# Mutating a nanobody against a Chromobacterium protein

The target is the phage tail assembly chaperone-like domain-containing protein from Chromobacterium.

Target sequence: MPFYQDKSGAIHFLSDSDIDNGGEKYLPSNCTKITDAQAAAIQNPQPTSSQLAEKARLQRDNFLVATQWLVQRHRDQIEIGAATTLSADQFKELQTYRQALRDVPAQNGFPASITWPAVPACAQEVE

Starting nanobody, numbered sequentially rather than by an antibody scheme: QVQLVESGGGLVQAGDSLTLSCAASGRTSSILTMGWFRQHPGKEREFVASILALPDNTYYADSVKGRFTISRDDVKNMVYLQMNSLKPEDTAVYYCAASLGLLRRSFRESYDYWGQGTQVTVSS

The predicted pose of the binder on its target:
Amino acid sequence: MPFYQDKSGAIHFLSDSDIDNGGEKYLPSNCTKITDAQAAAIQNPQPTSSQLAEKARLQRDNFLVATQWLVQRHRDQIEIGAATTLSADQFKELQTYRQALRDVPAQNGFPASITWPAVPACAQEVE
Amino acid sequence: QVQLVESGGGLVQAGDSLTLSCAASGRTSSILTMGWFRQHPGKEREFVASILALPDNTYYADSVKGRFTISRDDVKNMVYLQMNSLKPEDTAVYYCAASLGLLRRSFRESYDYWGQGTQVTVSS
């Protein structure tokens, strides 16, 4: 199915039926017919470094949000003198993971190449 | 918000392979876990497989370990279930599911979004 690009860069699409009914005469003047691949590349450009960084920070923040309740529960349990659900070693592992998340933007190669810290087992199961 | 659409189901013979696909759209950056569940006739949905994003971490029901592989493509917002060595017992409606959380990945209650399901039928 043909795509056309006008002088402003806008993409127009005509179905086979549109063409059979003379639809090409209604295109803006000086349109250039382009291939499906050319249209896709114009409509789906490669992300910029800034866009990749924004996506990575949102993903990182979602993991921080998803694990925050574990930190709060541990601290609440200590404050009231209750037995903690996470061991001291598990809590250290959790906080180490959360710090590695905060440090993601400081990685060499960010945002194009990211090494995500592994989610600790204690953060994946609910007691 | 998030929409999930499964595809790739069908009728196959025992021993065959089949790949299911799940396309996610909408606010997909908030999804932390994706999973596959299945529902046999007259039964509750049961867990099949899950994948935790960033980095990928997979988990499988015992009945499918070694035969099924879950994978994802973050760029395309796709999740796949490669099903090998299919058995008649695998006959079910397969559902894609997505969660905003990390926990209890084998429990259907942990998943916030569900697809419409795709039928897989394995004949003897």

Every structure and every effect on binding described here is predicted by computation, not measured.

## 1. Positions 57 and 103

Changing N to Q at position 57 in the binder's CDR2 and L to R at position 103 in its CDR3 gives a mutant superior to the starting design by the score. N57 only grazes target Q124, whereas the longer Q57 rests on target A118 and V119 and hydrogen-bonds to the V119 backbone. R103 keeps leucine's contact with target W69 but leaves Q124. Glutamine's reach may explain the gain, though neither mutation is tested alone. This mutant becomes the reference, the design on which further mutations are made and judged.

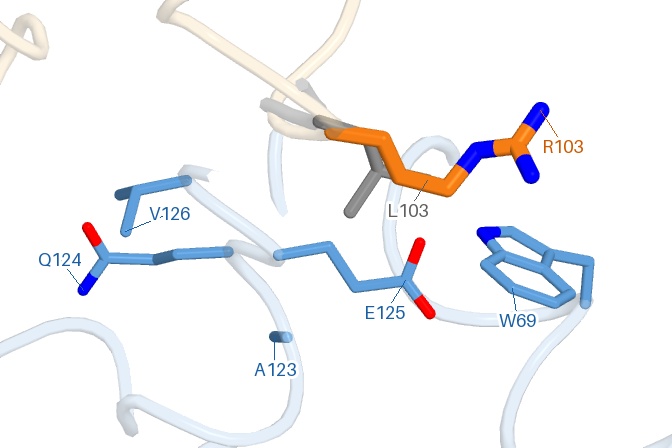
L (gray) to R (orange) at position 103, with target W69 and A123 to V126 in blue. Here and below, any dashes link polar atoms that lie close in one sampled model; the text counts only contacts that most of the models share.

## 2. Positions 103 and 105

In CDR3, R to G at position 103 and R to Y at position 105 are together expected to make little difference, so the reference stays. The packing on target W69 and the R105 hydrogen bond to target Q124 disappear, as do backbone bonds to target E125 and V126. Binder Y59 trades its contact with V126 for a hydrogen bond to Q124. The contacts do not explain why these losses cost so little.

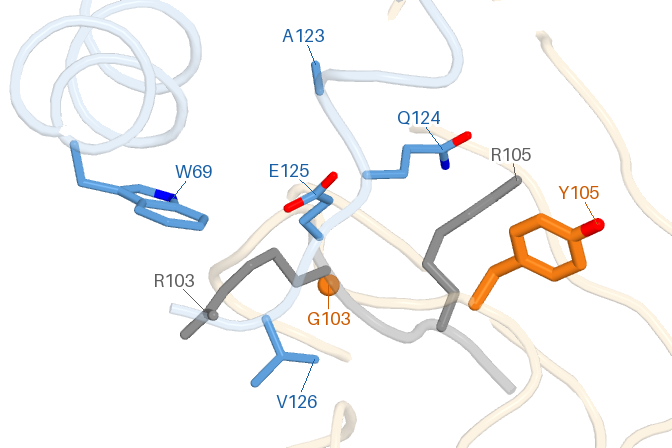
R to G at position 103 and R to Y at position 105, near target W69, Q124, E125 and V126.

## 3. Positions 30 and 52

This mutant, with S to G at position 30 in CDR1 and L to G at position 52 in CDR2, is far inferior by the score and is dropped. In the reference, S30 only brushes target N62, while L52 lies against target V119 and Q124. The mutant cannot be reliably placed on the target. Losing leucine's packing is a likely cause, although two glycines could also loosen the loops.

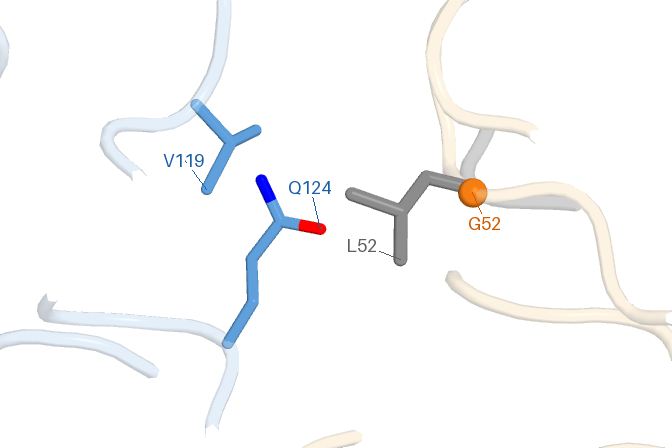
L to G at position 52, overlaid on the reference pose beside target V119 and Q124.

## 4. Positions 30 and 54

S to R at position 30, combined with L to E at position 54 in CDR2, is expected to hurt greatly. Unlike the peripheral S30, binder L54 nestles against target Q59, F63 and W116. No dependable binding arrangement emerges for the mutant, perhaps because a carboxylate is costly to bury beside two aromatic rings. Neither mutation is kept.

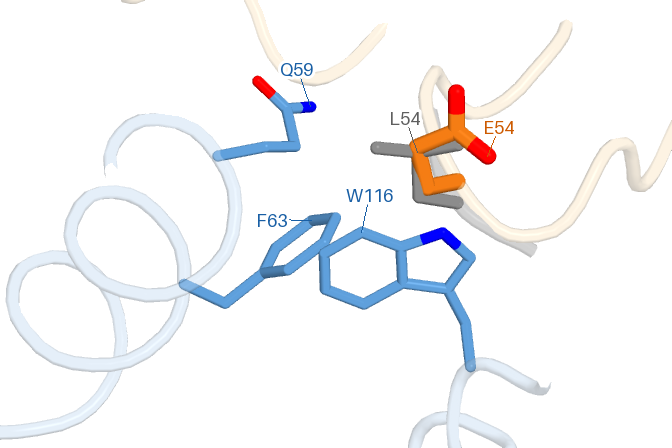
L to E at position 54, with target Q59, F63 and W116.

## 5. Positions 59 and 102

With Y to K at position 59 in CDR2 and L to E at position 102 in CDR3, the binder is far inferior by the score. In the reference, which stands, Y59 touches target V126 and hydrogen-bonds to E127, and L102 covers F63 and A66 on a target helix. The mutant's placement is uncertain. Charge on that nonpolar patch is a plausible problem, but losing tyrosine may contribute.

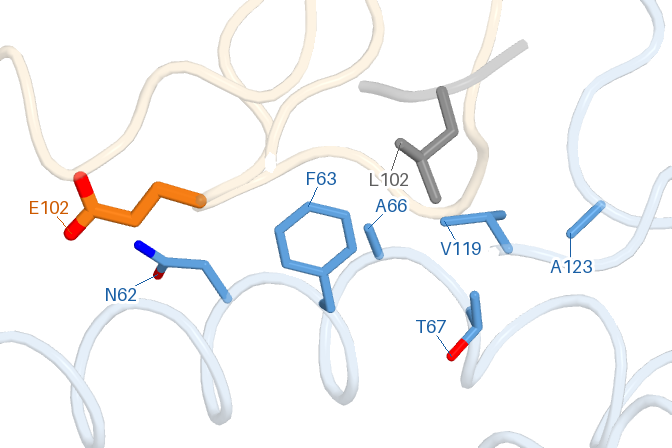
L to E at position 102, overlaid on the reference pose near target F63, A66, V119 and A123.

## 6. Positions 55 and 102

P to L at position 55 in CDR2 and L to F at position 102 are expected to hurt badly and are discarded. Proline lies along target W116, P117 and A118, of which leucine retains only W116. F102 adds target T67 and V119 to its partners, but binder framework residue D74 loses its salt bridge to target K55, and binder S106 its backbone pairing with target V126. The bulkier side chains may shift the binder enough to break these outlying bonds.

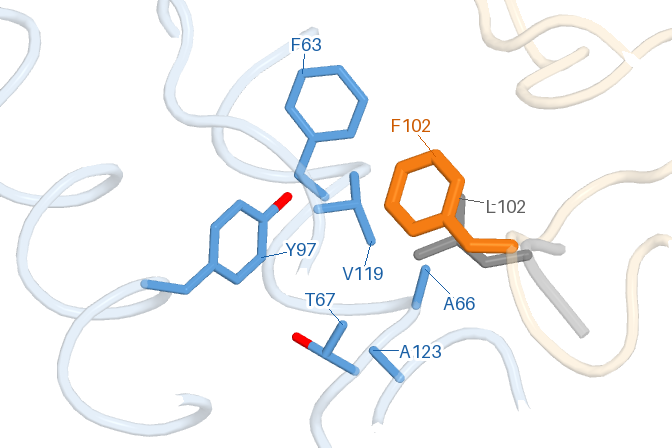
L to F at position 102, among target F63, A66, T67 and V119.

## 7. Positions 29 and 106

S to D at position 29 in CDR1 and S to N at position 106 in CDR3 are expected to help, and both enter the reference. D29 keeps serine's backbone hydrogen bond to target N62. N106 rests against target V126, where serine makes hydrogen bonds. These contacts offer no clear reason for the gain, and neither mutation can be credited separately.

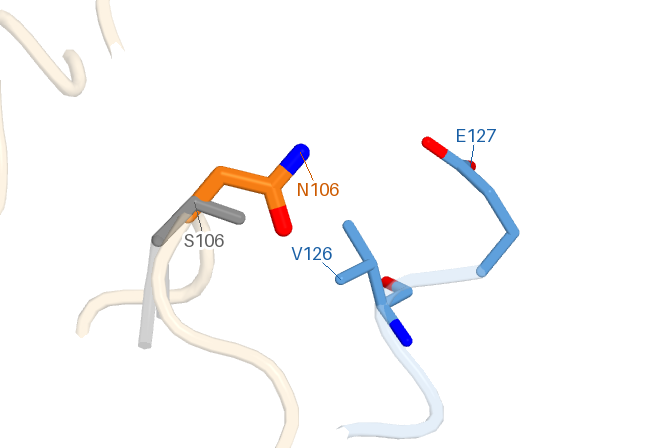
S to N at position 106, beside target V126 and E127.

## 8. Position 103

A single mutation, R to K at position 103, is inferior by the score and is not kept. In the current reference, R103 both leans on target W69 and forms a salt bridge with target E125. Lysine keeps the bridge but leaves the ring, which may suit arginine's flat guanidinium group better. Nearby, binder R104 and R105 lose their hydrogen bonds to target Q124, while binder L102 gives up target A66 and gains a backbone bond to E125.

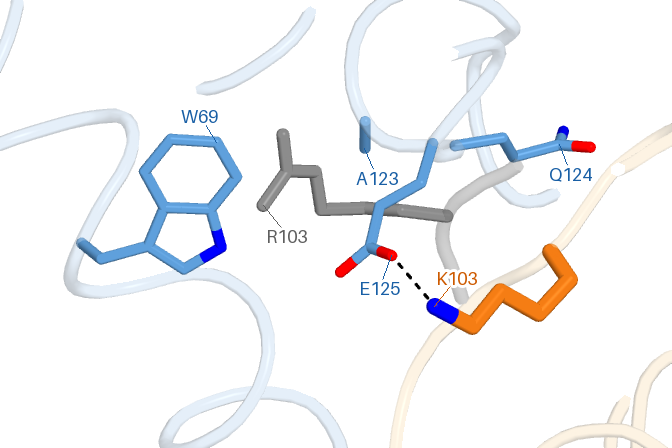
R to K at position 103, with target W69, A123, Q124 and E125.

## 9. Position 105

R to K at position 105 is expected to hurt, so arginine stays. R105 hydrogen-bonds to target Q124 and touches V126, whereas lysine finds no lasting partner. The salt bridge from binder R103 to target E125 also goes. Since the charge is unchanged, reach or hydrogen-bond geometry probably makes the difference.

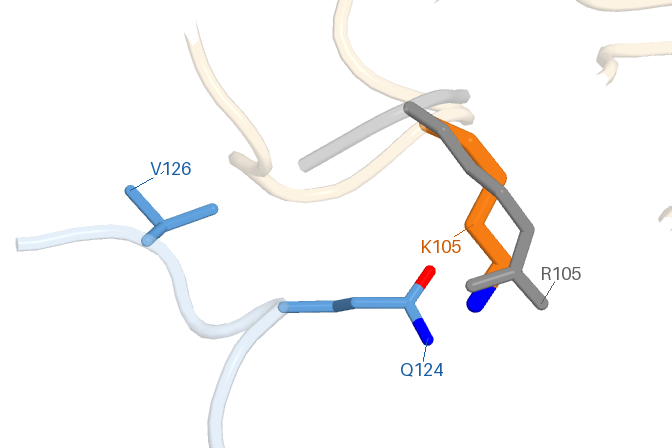
R to K at position 105, near target Q124 and V126.

## 10. Position 55

Mutating P to W at position 55 leaves the binder far inferior by the score, and the reference is unchanged. Tryptophan keeps proline's partners and adds target F63 and V119, and binder Q57 and R104 also gain contacts. Yet the bridge from binder D74 to target K55 breaks, along with the backbone bond from R104 to target Q124. As with leucine here, extra bulk or the loss of proline's rigidity may disturb the fit.

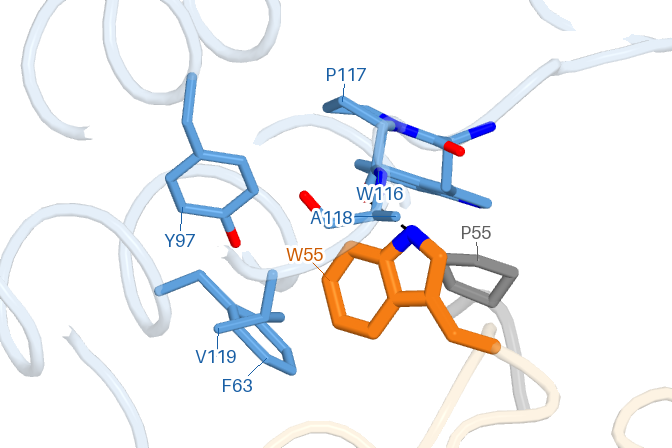
P to W at position 55, against target F63 and W116 to V119.

## 11. Positions 54 and 107

L to W at position 54 and F to W at position 107 in CDR3 are expected to hurt severely, and neither is retained. Binder F107 merely skims target V126, while L54 sits among target Q59, F63 and W116. The mutant yields no trustworthy complex, possibly because tryptophan is too large for leucine's space.

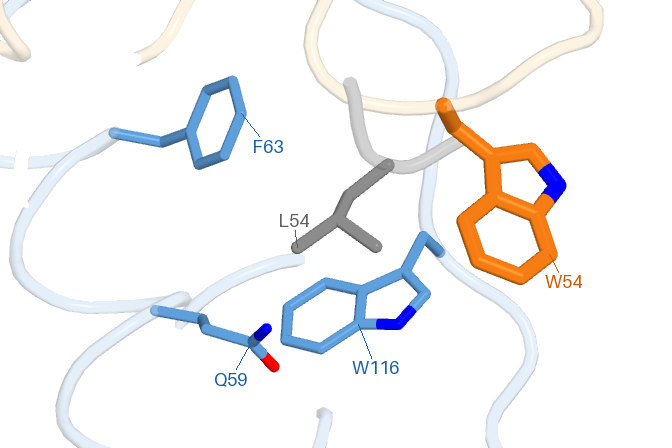
L to W at position 54, overlaid on the reference pose with target Q59, F63 and W116.

## 12. Position 59

The mutant with Y to I at position 59 is superior by the score and becomes the reference. With the mutations of mutant 7 in place, binder Y59 no longer holds a stable contact. Isoleucine settles against target V126, a natural pairing of branched nonpolar side chains that may explain the benefit. Elsewhere, binder L102 gains target A123, and binder Q57 stops packing against target V119.

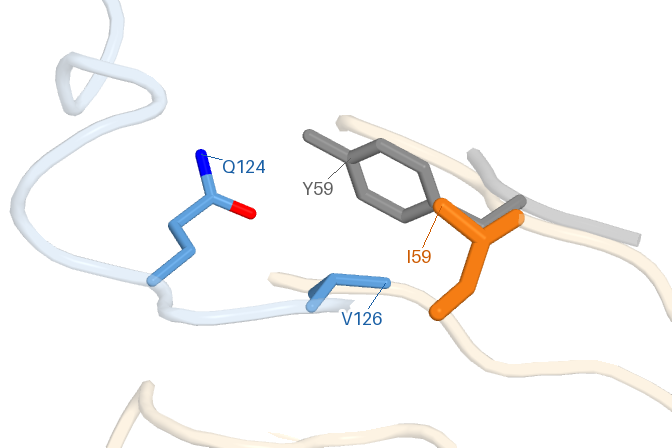
Y to I at position 59, beside target Q124 and V126.

## 13. Positions 103 and 107

Reverting R to L at position 103 while changing F to R at position 107 is expected to hurt, and both are set aside. L103 touches target F63 in place of W69 and cannot form the salt bridge to target E125. R107 hardly reaches target E127, on which phenylalanine rests. Added contacts from binder P55 and N106 apparently do not compensate.

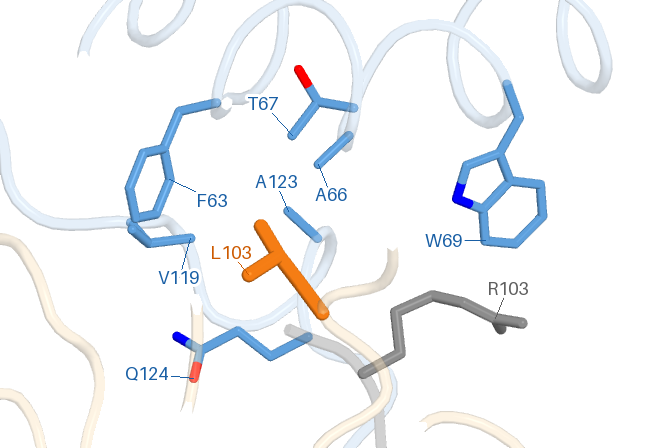
R to L at position 103, near target F63, W69 and Q124.

## 14. Positions 53 and 102

A to G at position 53 in CDR2 and L to R at position 102 produce a mutant far inferior by the score, which is dropped. The binder adopts a different pose. Position 53 makes only glancing contact either way, but L102 fits among target F63, A66, V119 and A123, whereas R102 just grazes target N62. Together with mutant 5, this suggests that the patch disfavors either charge.

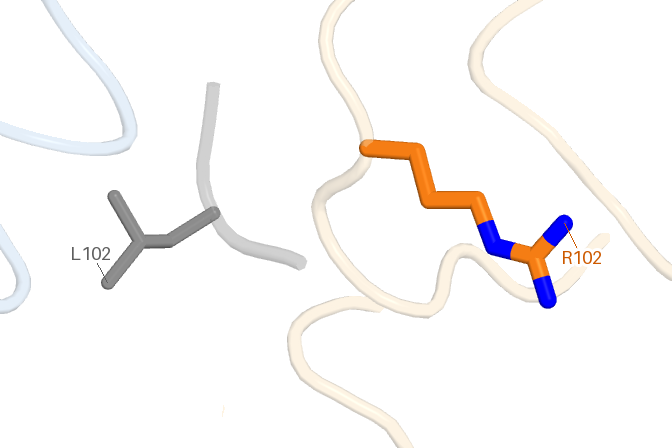
L to R at position 102, with the reference binder overlaid on the new pose and no target residue near enough to draw.

## 15. Position 32

On its own, L to E at position 32 in CDR1 is expected to hurt greatly, so leucine stays. L32 lies against target F63, and with glutamate there the binder has no credible placement. The likely reason is that a charged group must shed water to meet this ring and gets little in return.

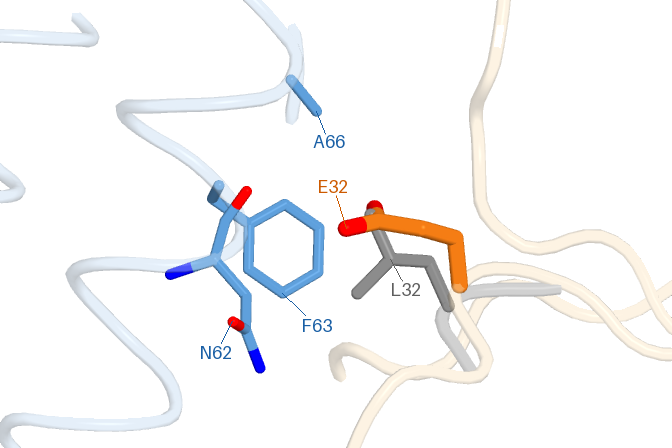
L to E at position 32, overlaid on the reference pose near target N62, F63 and A66.

## 16. Positions 52 and 105

Pairing L to Y at position 52 with R to A at position 105 is far inferior by the score, and the reference stands. Y52 retains target V119 and Q124 but loses F63, and A105 cannot supply arginine's hydrogen bond to Q124. Binder I59 and L102 also lose target V126 and A123, respectively, although binder L32, P55 and Q57 gain contacts. Either mutation could drive the decline.

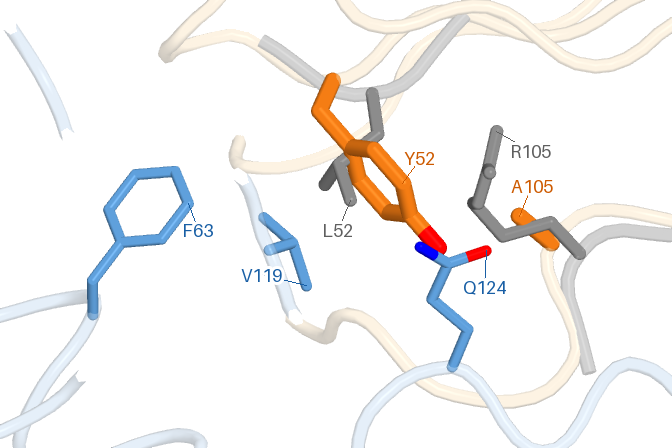
L to Y at position 52 and R to A at position 105, with target F63, V119 and Q124.

## 17. Position 54

L to Y at position 54 is expected to hurt and is not adopted. Tyrosine keeps the contacts with target Q59, F63 and W116 and adds a hydrogen bond to Q59, while binder P55 and Q57 gain packing. The contacts do not explain the loss, though a ring may fit less comfortably here than leucine.

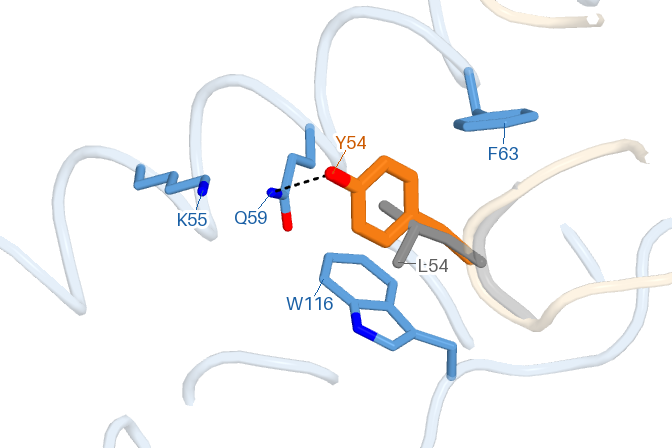
L to Y at position 54, among target K55, Q59, F63 and W116.

## 18. Positions 32 and 102

With L to I at position 32 and L to V at position 102, the mutant is about level by the score and does not replace the reference. I32 keeps target F63 and adds N62. The shorter V102 keeps target F63, V119 and A123 but misses A66, and binder F107 leaves target E127. Both positions seem to tolerate a similar aliphatic side chain.

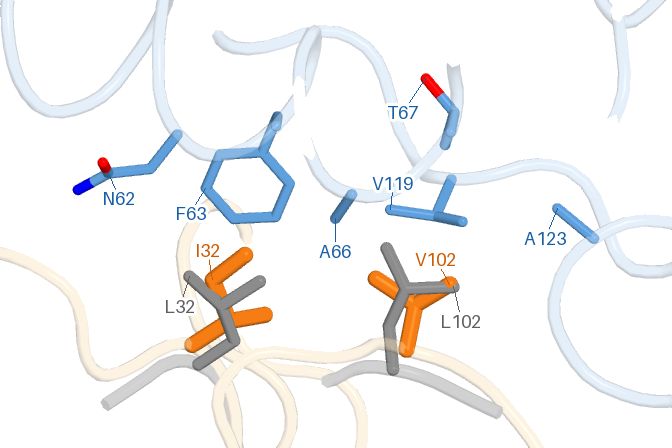
L to V at position 102 and L to I at position 32, around target N62, F63, A66, V119 and A123.

## What this target wants from a binder

The best design is mutant 12, far superior to the start by the score and with a confidently predicted interface. It carries D29, Q57, I59, R103 and N106.

Final sequence: QVQLVESGGGLVQAGDSLTLSCAASGRTDSILTMGWFRQHPGKEREFVASILALPDQTIYADSVKGRFTISRDDVKNMVYLQMNSLKPEDTAVYYCAASLGLRRRNFRESYDYWGQGTQVTVSS

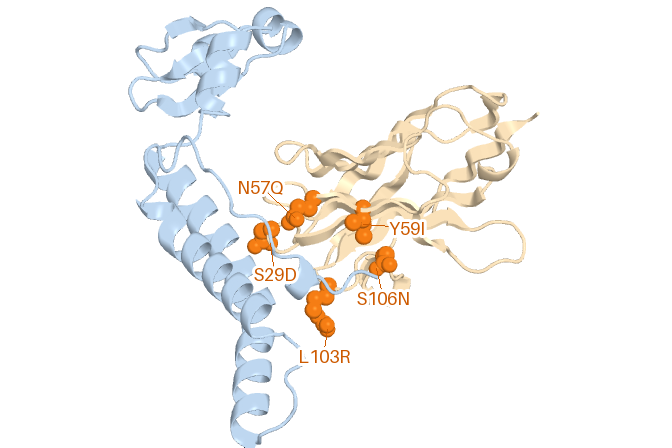
The final complex, with the target pale blue, the binder pale orange and the mutated side chains as orange spheres.

The predictions favor a nonpolar core in which binder L32, L52, L54 and L102 surround target F63, while binder P55 lies on target W116 and A118. Medium aliphatic side chains suit the leucine sites, and proline is preferred at 55. Isoleucine at binder position 59 extends the packing to target V126 and is the only gain isolated by a single mutation.

Along the target's C-terminal stretch, the predictions favor binder R103, which joins target W69 and E125, and hydrogen bonds to target Q124 from binder R105 and the R104 backbone. Lysine is a poorer choice at both 103 and 105, although mutant 2 shows that an earlier reference can lose both arginines at little predicted cost.

The predictions disfavor charge at binder position 32 and larger rings at 54 and 55. Paired mutations also argue, less directly, against charge at 54 and 102, aromatic rings at 52 and 102, and glycine at 52. On this surface, a side chain that touches more of the target often gives a poorer predicted binder.